Client: The feature that stands out at this site is a phenylalanine in a target strand, just after an aspartate-glycine loop. The target is a DUF3240 domain-containing protein from Emcibacteraceae, and the binder is an 80-residue minibinder. Here are the two chains.

Target sequence: MSLCLLTVITPVTLEDTFVDWLMDHSQIDGFTSIPVSGHGASESRMTLAERVSARSRRVMFQLHLEQAAAEQVLADIKSGFAGTDLHYVLSPILEAGHLEQND

Starting design: MELTEEEIRRVAEAAVEIASEVLGERYRLVRIEGVELLGRTSKVSMRLRSDSGEVVRANAMVRRENGELKIKYLRVEFEN

Computed backbone of the complex, before any changes:
Amino acid sequence: MSLCLLTVITPVTLEDTFVDWLMDHSQIDGFTSIPVSGHGASESRMTLAERVSARSRRVMFQLHLEQAAAEQVLADIKSGFAGTDLHYVLSPILEAGHLEQND
Amino acid sequence: MELTEEEIRRVAEAAVEIASEVLGERYRLVRIEGVELLGRTSKVSMRLRSDSGEVVRANAMVRRENGELKIKYLRVEFEN
């Protein structure tokens, strides 16, 4: 049984729609998001006016899922959000933990 | 869904732990800034501060599952 990290980066304009979709998906136990800046390749193509606007802003979502659930959730995302500007990475988790000592 | 004061405190404690794990630094609760009732979901808004002085706003979307409160979604945003 393998754990995966599914990372999805959305435009800010899709954030609320994507949150609602994730909240209603039965295979998703919980998820976290952090607003991030789109300074990468997207910014290199933007005008100065676009760089001042919020259009380059993104939201990064992180989901920790078992592999079968992650594959299904990703397939459902591909189906439900086809043609949208979403980026995803599905990563195996080789090890996760805390370095806190047990008492 | 309504939350008692103790339940709100427990949500805040869990949110602090999740935020600290996600951000890789220890955070503490500064204050609860609001609670909004959204049907089956409650939104608990709070301000957190790290040991290095970083401040974040955290919004926890909470549901009751099998009689147990669970944070279904945590949004963490850096302030400034």

How does the binder meet that phenylalanine?

Consultant: It is the target's F31, and the binder's strand 4 runs alongside it. Backbone hydrogen bonds from the binder's K72 and L74 pair with F31, while the side chain of the binder's Y73 packs on it. Nearby, the binder's K72 and K70 face the target's acidic D29, and the binder's R75 forms a salt bridge with the target's E15. Keep in mind that the structures, and every gain, loss or tie we discuss, are calculated estimates, not laboratory results. Whether any of these designs really binds is unknown.

Client: Start in strand 4, then. What does the change V76I do?

Consultant: Predicted binding is improved, so V76I enters the working design. The binder's V76 offers only a backbone hydrogen bond to the target's S33. I76 keeps that and also packs on the target's I34. The extra carbon probably helps by covering more of a greasy neighbor, even though the binder's R75 and E77 lose their packing on the target's P35.

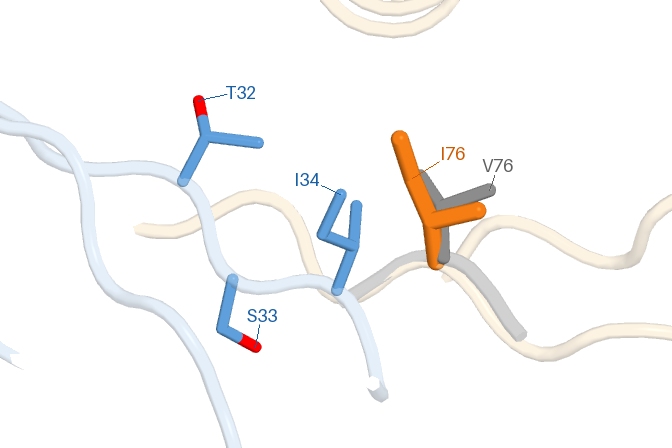
V76I, with the old side chain in gray, the new one in orange and the target's T32, S33 and I34 in blue. Here and below, any dashes link polar atoms that lie close in one sampled model; some don't hold up in repeat predictions, and the text doesn't count them.

Client: The next step makes two changes in the same strand: I76W and F78M. How do they fare?

Consultant: The pair is a much poorer predicted binder, and the working design stays put. Before the step, the binder's I76 packs on the target's I34 and its F78 on the target's P35. Afterward the model finds no reliable placement for the complex, so there are no new contacts to interpret. Tryptophan's bulk is a possible culprit, but with two changes made together, neither can be blamed alone.

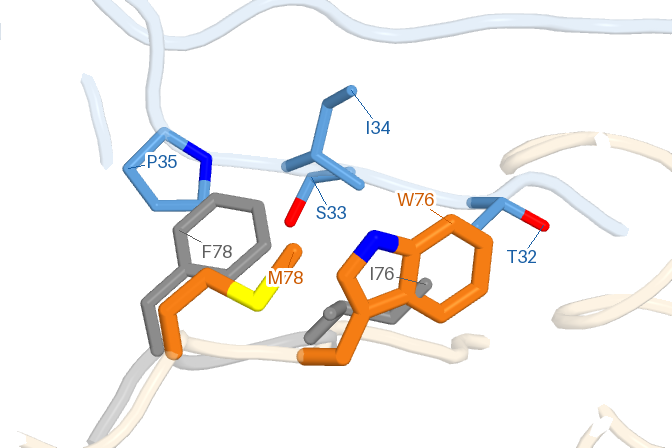
I76W and F78M laid onto the earlier design's pose, near the target's T32, S33, I34 and P35.

Client: What about position 78 by itself, with F78Y?

Consultant: It is disfavored by the calculation, and F78 stays. The phenylalanine packs on the target's P35; the tyrosine makes only a marginal contact with the target's I34. The binder's L74 and I76 also lose their packing on the target's T32 and I34. The added hydroxyl may suit this nonpolar patch poorly.

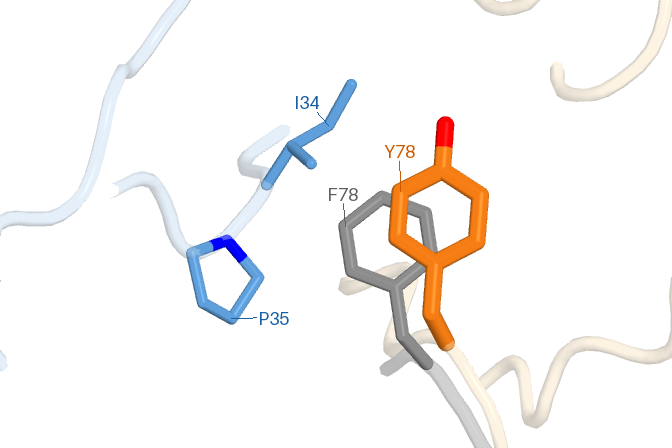
F78Y beside the target's I34 and P35.

Client: Now L74I, a swap between side chains of equal size?

Consultant: Predicted affinity is lower, so the working design keeps L74. Yet the contacts look no worse: I74 still pairs through its backbone with the target's F31 and S33 and still packs on the target's T32. There is even a new salt bridge between the binder's R63 and the target's D24. The contacts don't explain this loss.

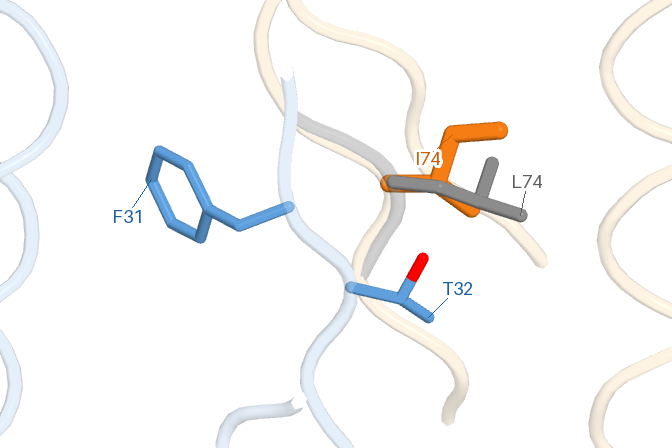
L74I beside the target's F31 and T32.

Client: Away from the strand, D51H replaces an acid in a binder loop. Does that matter?

Consultant: Predicted binding is unchanged, and D51 is retained. Neither the aspartate nor the histidine has a steady contact with the target, which probably explains why losing the negative charge has so little effect.

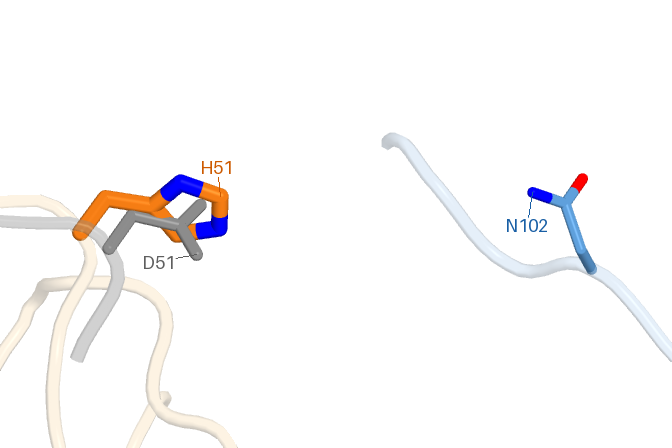
D51H in its loop, with the target's N102 the nearest residue drawn.

Client: Back in strand 4, R75Y trades a charged side chain for an aromatic one. What happens?

Consultant: This change is predicted to weaken binding severely, so R75 remains. In the working design, that arginine forms a salt bridge with the target's E15. With tyrosine, the model no longer gives a trustworthy pose. Tyrosine has no positive charge to offer the glutamate, which is a likely part of the problem.

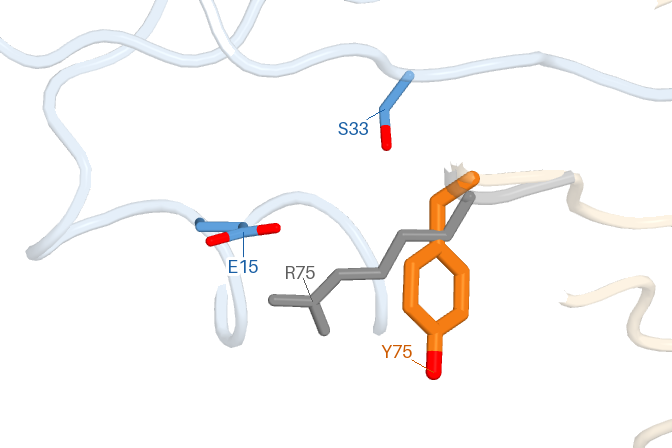
R75Y laid onto the earlier design's pose, near the target's E15 and S33.

Client: Suppose the loop acid at 51 keeps its charge but grows longer, as in D51E?

Consultant: The calculation sees no real difference, and D51 stays again. E51 doesn't reach the target steadily either. A hydrogen bond does appear elsewhere, between the binder's R26 and the target's H98, but it brings no predicted benefit.

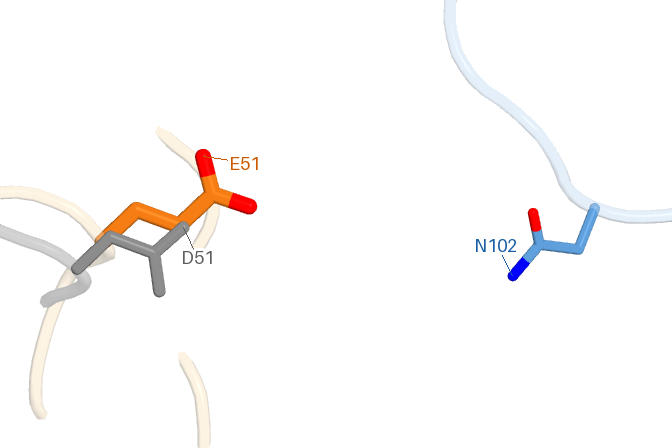
D51E in its loop, with the target's N102 drawn nearby.

Client: The next step joins T41V in strand 2 with K72E in strand 4. Is that pair favored?

Consultant: No, it is strongly disfavored, and neither change is kept. The binder's T41 makes only slight contact with the target's M23. K72 does much more: it packs on the target's M23 and D29, and its side chain hydrogen-bonds to the backbone of I28. The modelled pose is lost with the pair. A glutamate near D29 would place two negative charges close together, a plausible cause, but this step can't separate the two changes.

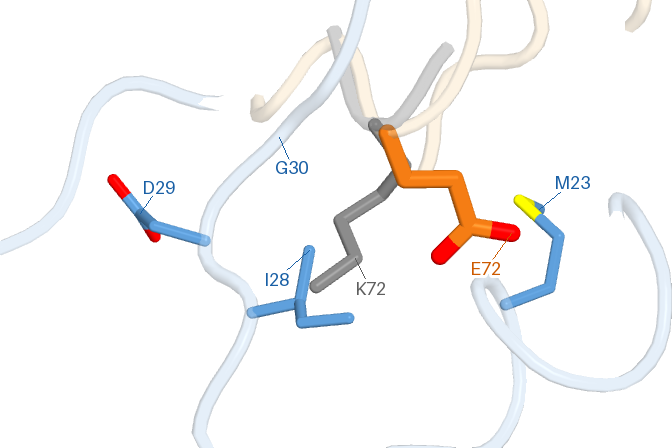
K72E, from the step that also carries T41V, laid onto the earlier design's pose near the target's M23, I28, D29 and G30.

Client: Position 74 again, this time with an aromatic ring: L74F?

Consultant: It is a far poorer predicted binder, so L74 holds its place. The leucine's backbone pairing with the target's F31 and S33, and its packing on T32, can no longer be read from a dependable pose. The ring may be too bulky here, though L74I also loses without adding bulk, so size can't be the whole story.

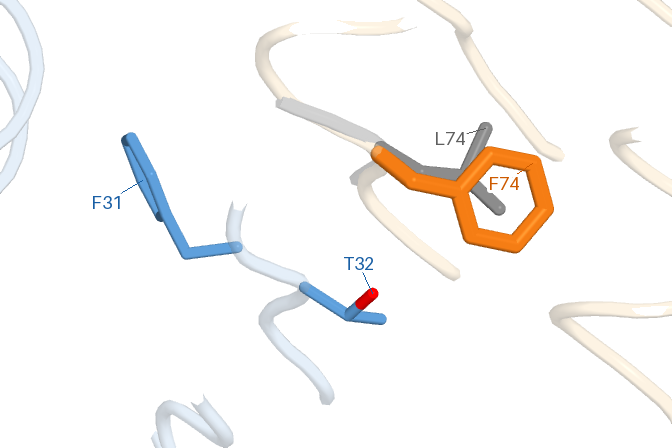
L74F beside the target's F31 and T32.

Client: And next door, Y73F, which only removes a hydroxyl?

Consultant: Predicted affinity is essentially the same, and the working design keeps Y73. Both rings pack on the target's V19, F31 and S33. The tyrosine's hydrogen bond to S33 disappears, apparently at little net cost.

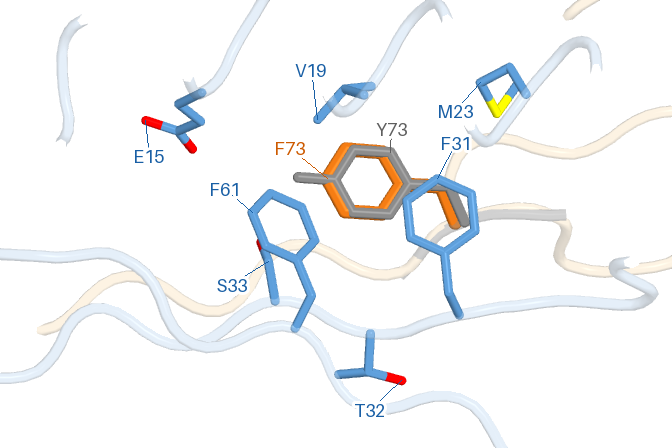
Y73F among target residues that include V19, F31 and S33.

Client: K72N keeps a polar side chain but drops the charge. Is that enough?

Consultant: It isn't, according to the prediction: binding is reduced, and K72 stays. N72 still packs on the target's M23 and keeps the backbone pairing with F31. It loses the packing on D29 and the side-chain hydrogen bond to the backbone of I28. Asparagine is shorter and uncharged, so it probably can't replace lysine beside an acidic residue.

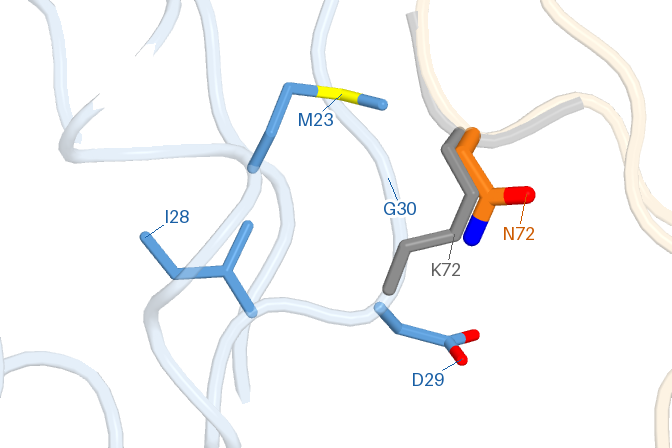
K72N near the target's M23, I28, D29 and G30.

Client: What if the ring at 73 becomes smaller and more polar, with Y73H?

Consultant: This change is predicted to strengthen binding, and the working design now carries H73. The histidine still packs on the target's V19 and F31 and hydrogen-bonds to S33, though it no longer packs on S33. Around it, the binder's R63 gains a salt bridge with the target's D24, and R75 and E77 regain packing on P35. Meanwhile V22 and I76 let go of I34, and L74 of T32. A compact ring that can still hydrogen-bond may suit this spot, but with contacts moving both ways, the cause remains uncertain.

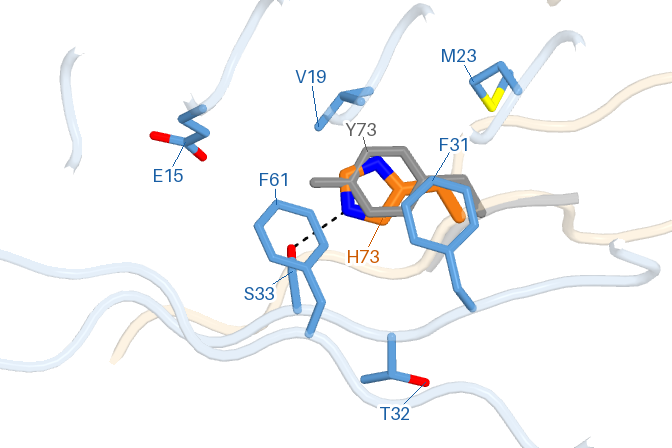
Y73H among target residues that include V19, F31 and S33.

Client: The next step changes both ends of the binder: T4S and E79L. Any effect?

Consultant: The pair is favored, and both changes join the working design. None of the four side chains, old or new, has a steady contact with the target. The interface therefore doesn't explain the gain, and there is no way to tell which change matters.

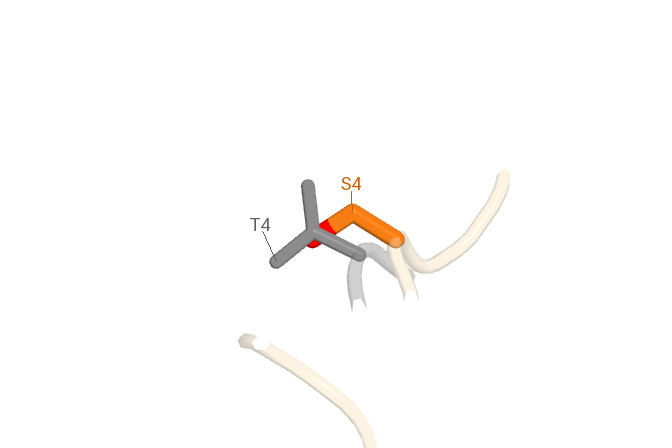
T4S, from the step that also carries E79L, with no target residue close enough to draw.

Client: On helix 1, V22Y puts in a much larger side chain. Does it find something to hold?

Consultant: It does, yet predicted binding is reduced, and V22 stays. The valine packs on the target's T32. The tyrosine keeps that contact and adds both packing and a hydrogen bond with the target's Q62. Fitting in the larger side chain may cost more than those contacts return, but they don't show how.

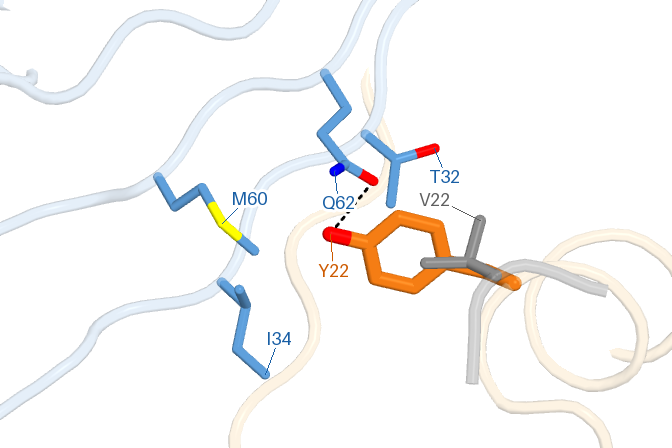
V22Y near the target's T32, I34, M60 and Q62.

Client: What about M61F in strand 3?

Consultant: Predicted affinity is lower, and M61 is retained. The methionine packs on the target's M23, while the phenylalanine has no steady target contact. The salt bridge between the binder's R63 and the target's D24 goes too, as does the packing of R75 and E77 on P35. New packing by V22 and I76 on I34, and by H73 on S33, doesn't make up for it. A rigid ring may simply be a poor substitute for methionine's flexible chain.

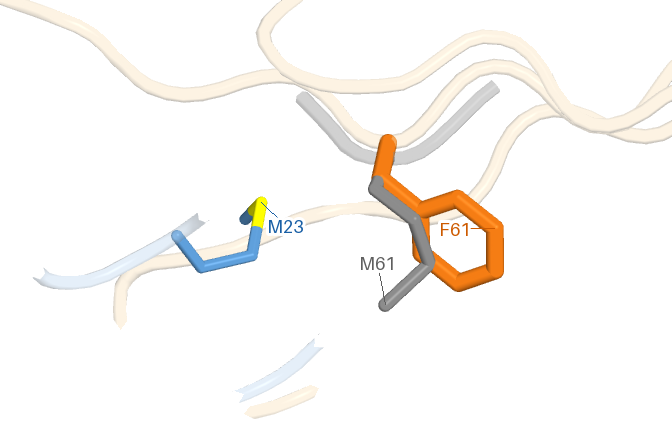
M61F beside the target's M23.

Client: K72E has only been seen alongside T41V. How does it do alone?

Consultant: It is a drastically poorer predicted binder, and the working design keeps K72. The lysine's side chain hydrogen-bonds to the backbone of the target's I28 and D29 and packs on M23; with glutamate, the model again has no reliable pose. So K72E is damaging without T41V, probably because it sets a negative charge near D29. What T41V does alone remains unknown.

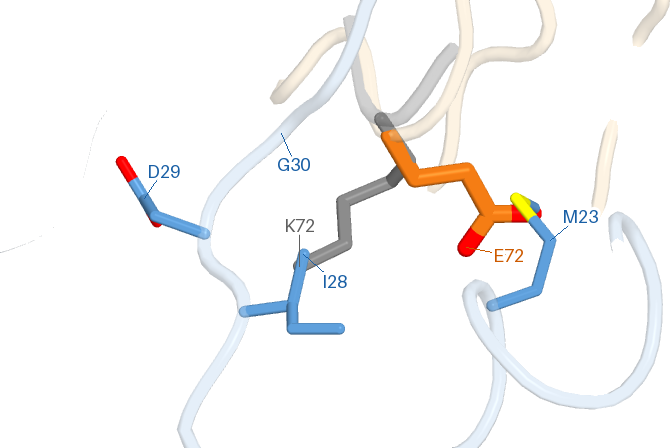
K72E laid onto the earlier design's pose, near the target's M23, I28, D29 and G30.

Client: Where does that leave the working design?

Consultant: The best design overall carries V76I, Y73H, T4S and E79L, and it is a far better predicted binder than the start.

Final design: MELSEEEIRRVAEAAVEIASEVLGERYRLVRIEGVELLGRTSKVSMRLRSDSGEVVRANAMVRRENGELKIKHLRIEFLN

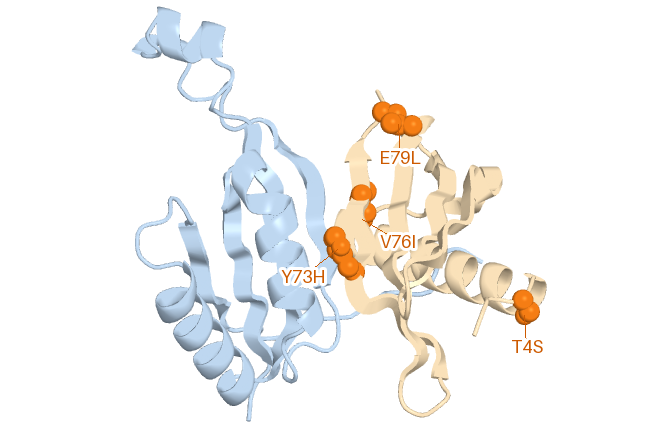
The whole final complex, with the target in pale blue, the binder in pale orange and the side chains that differ from the start as orange spheres.

Client: So what does this target want from a binder?

Consultant: The predictions favor a strand that pairs with the target's F31 and S33 and carries a particular side chain at each position. At 72 they favor a long, positive lysine near D29: asparagine loses, and glutamate loses heavily. At 75, arginine suits the acidic E15, and tyrosine, the only alternative tried, does badly.

Position 73 wants a ring against V19 and F31. Histidine is favored over tyrosine, while phenylalanine merely ties with tyrosine. Leucine is best of the three tried at 74, for reasons the contacts leave open. Isoleucine beats valine at 76, and phenylalanine beats tyrosine at 78; the failed I76W and F78M pair can't be divided between its two changes. Beyond this strand, V22 and M61 do better than the larger aromatics tried there.

The things to avoid are negative charge at 72, loss of the positive charge at 75, and the assumption that more contacts mean a better binder: V22Y gains contacts and still loses. Position 51 appears tolerant. The T4S and E79L gain is worth keeping as a pair, but it offers no clear rule about either residue.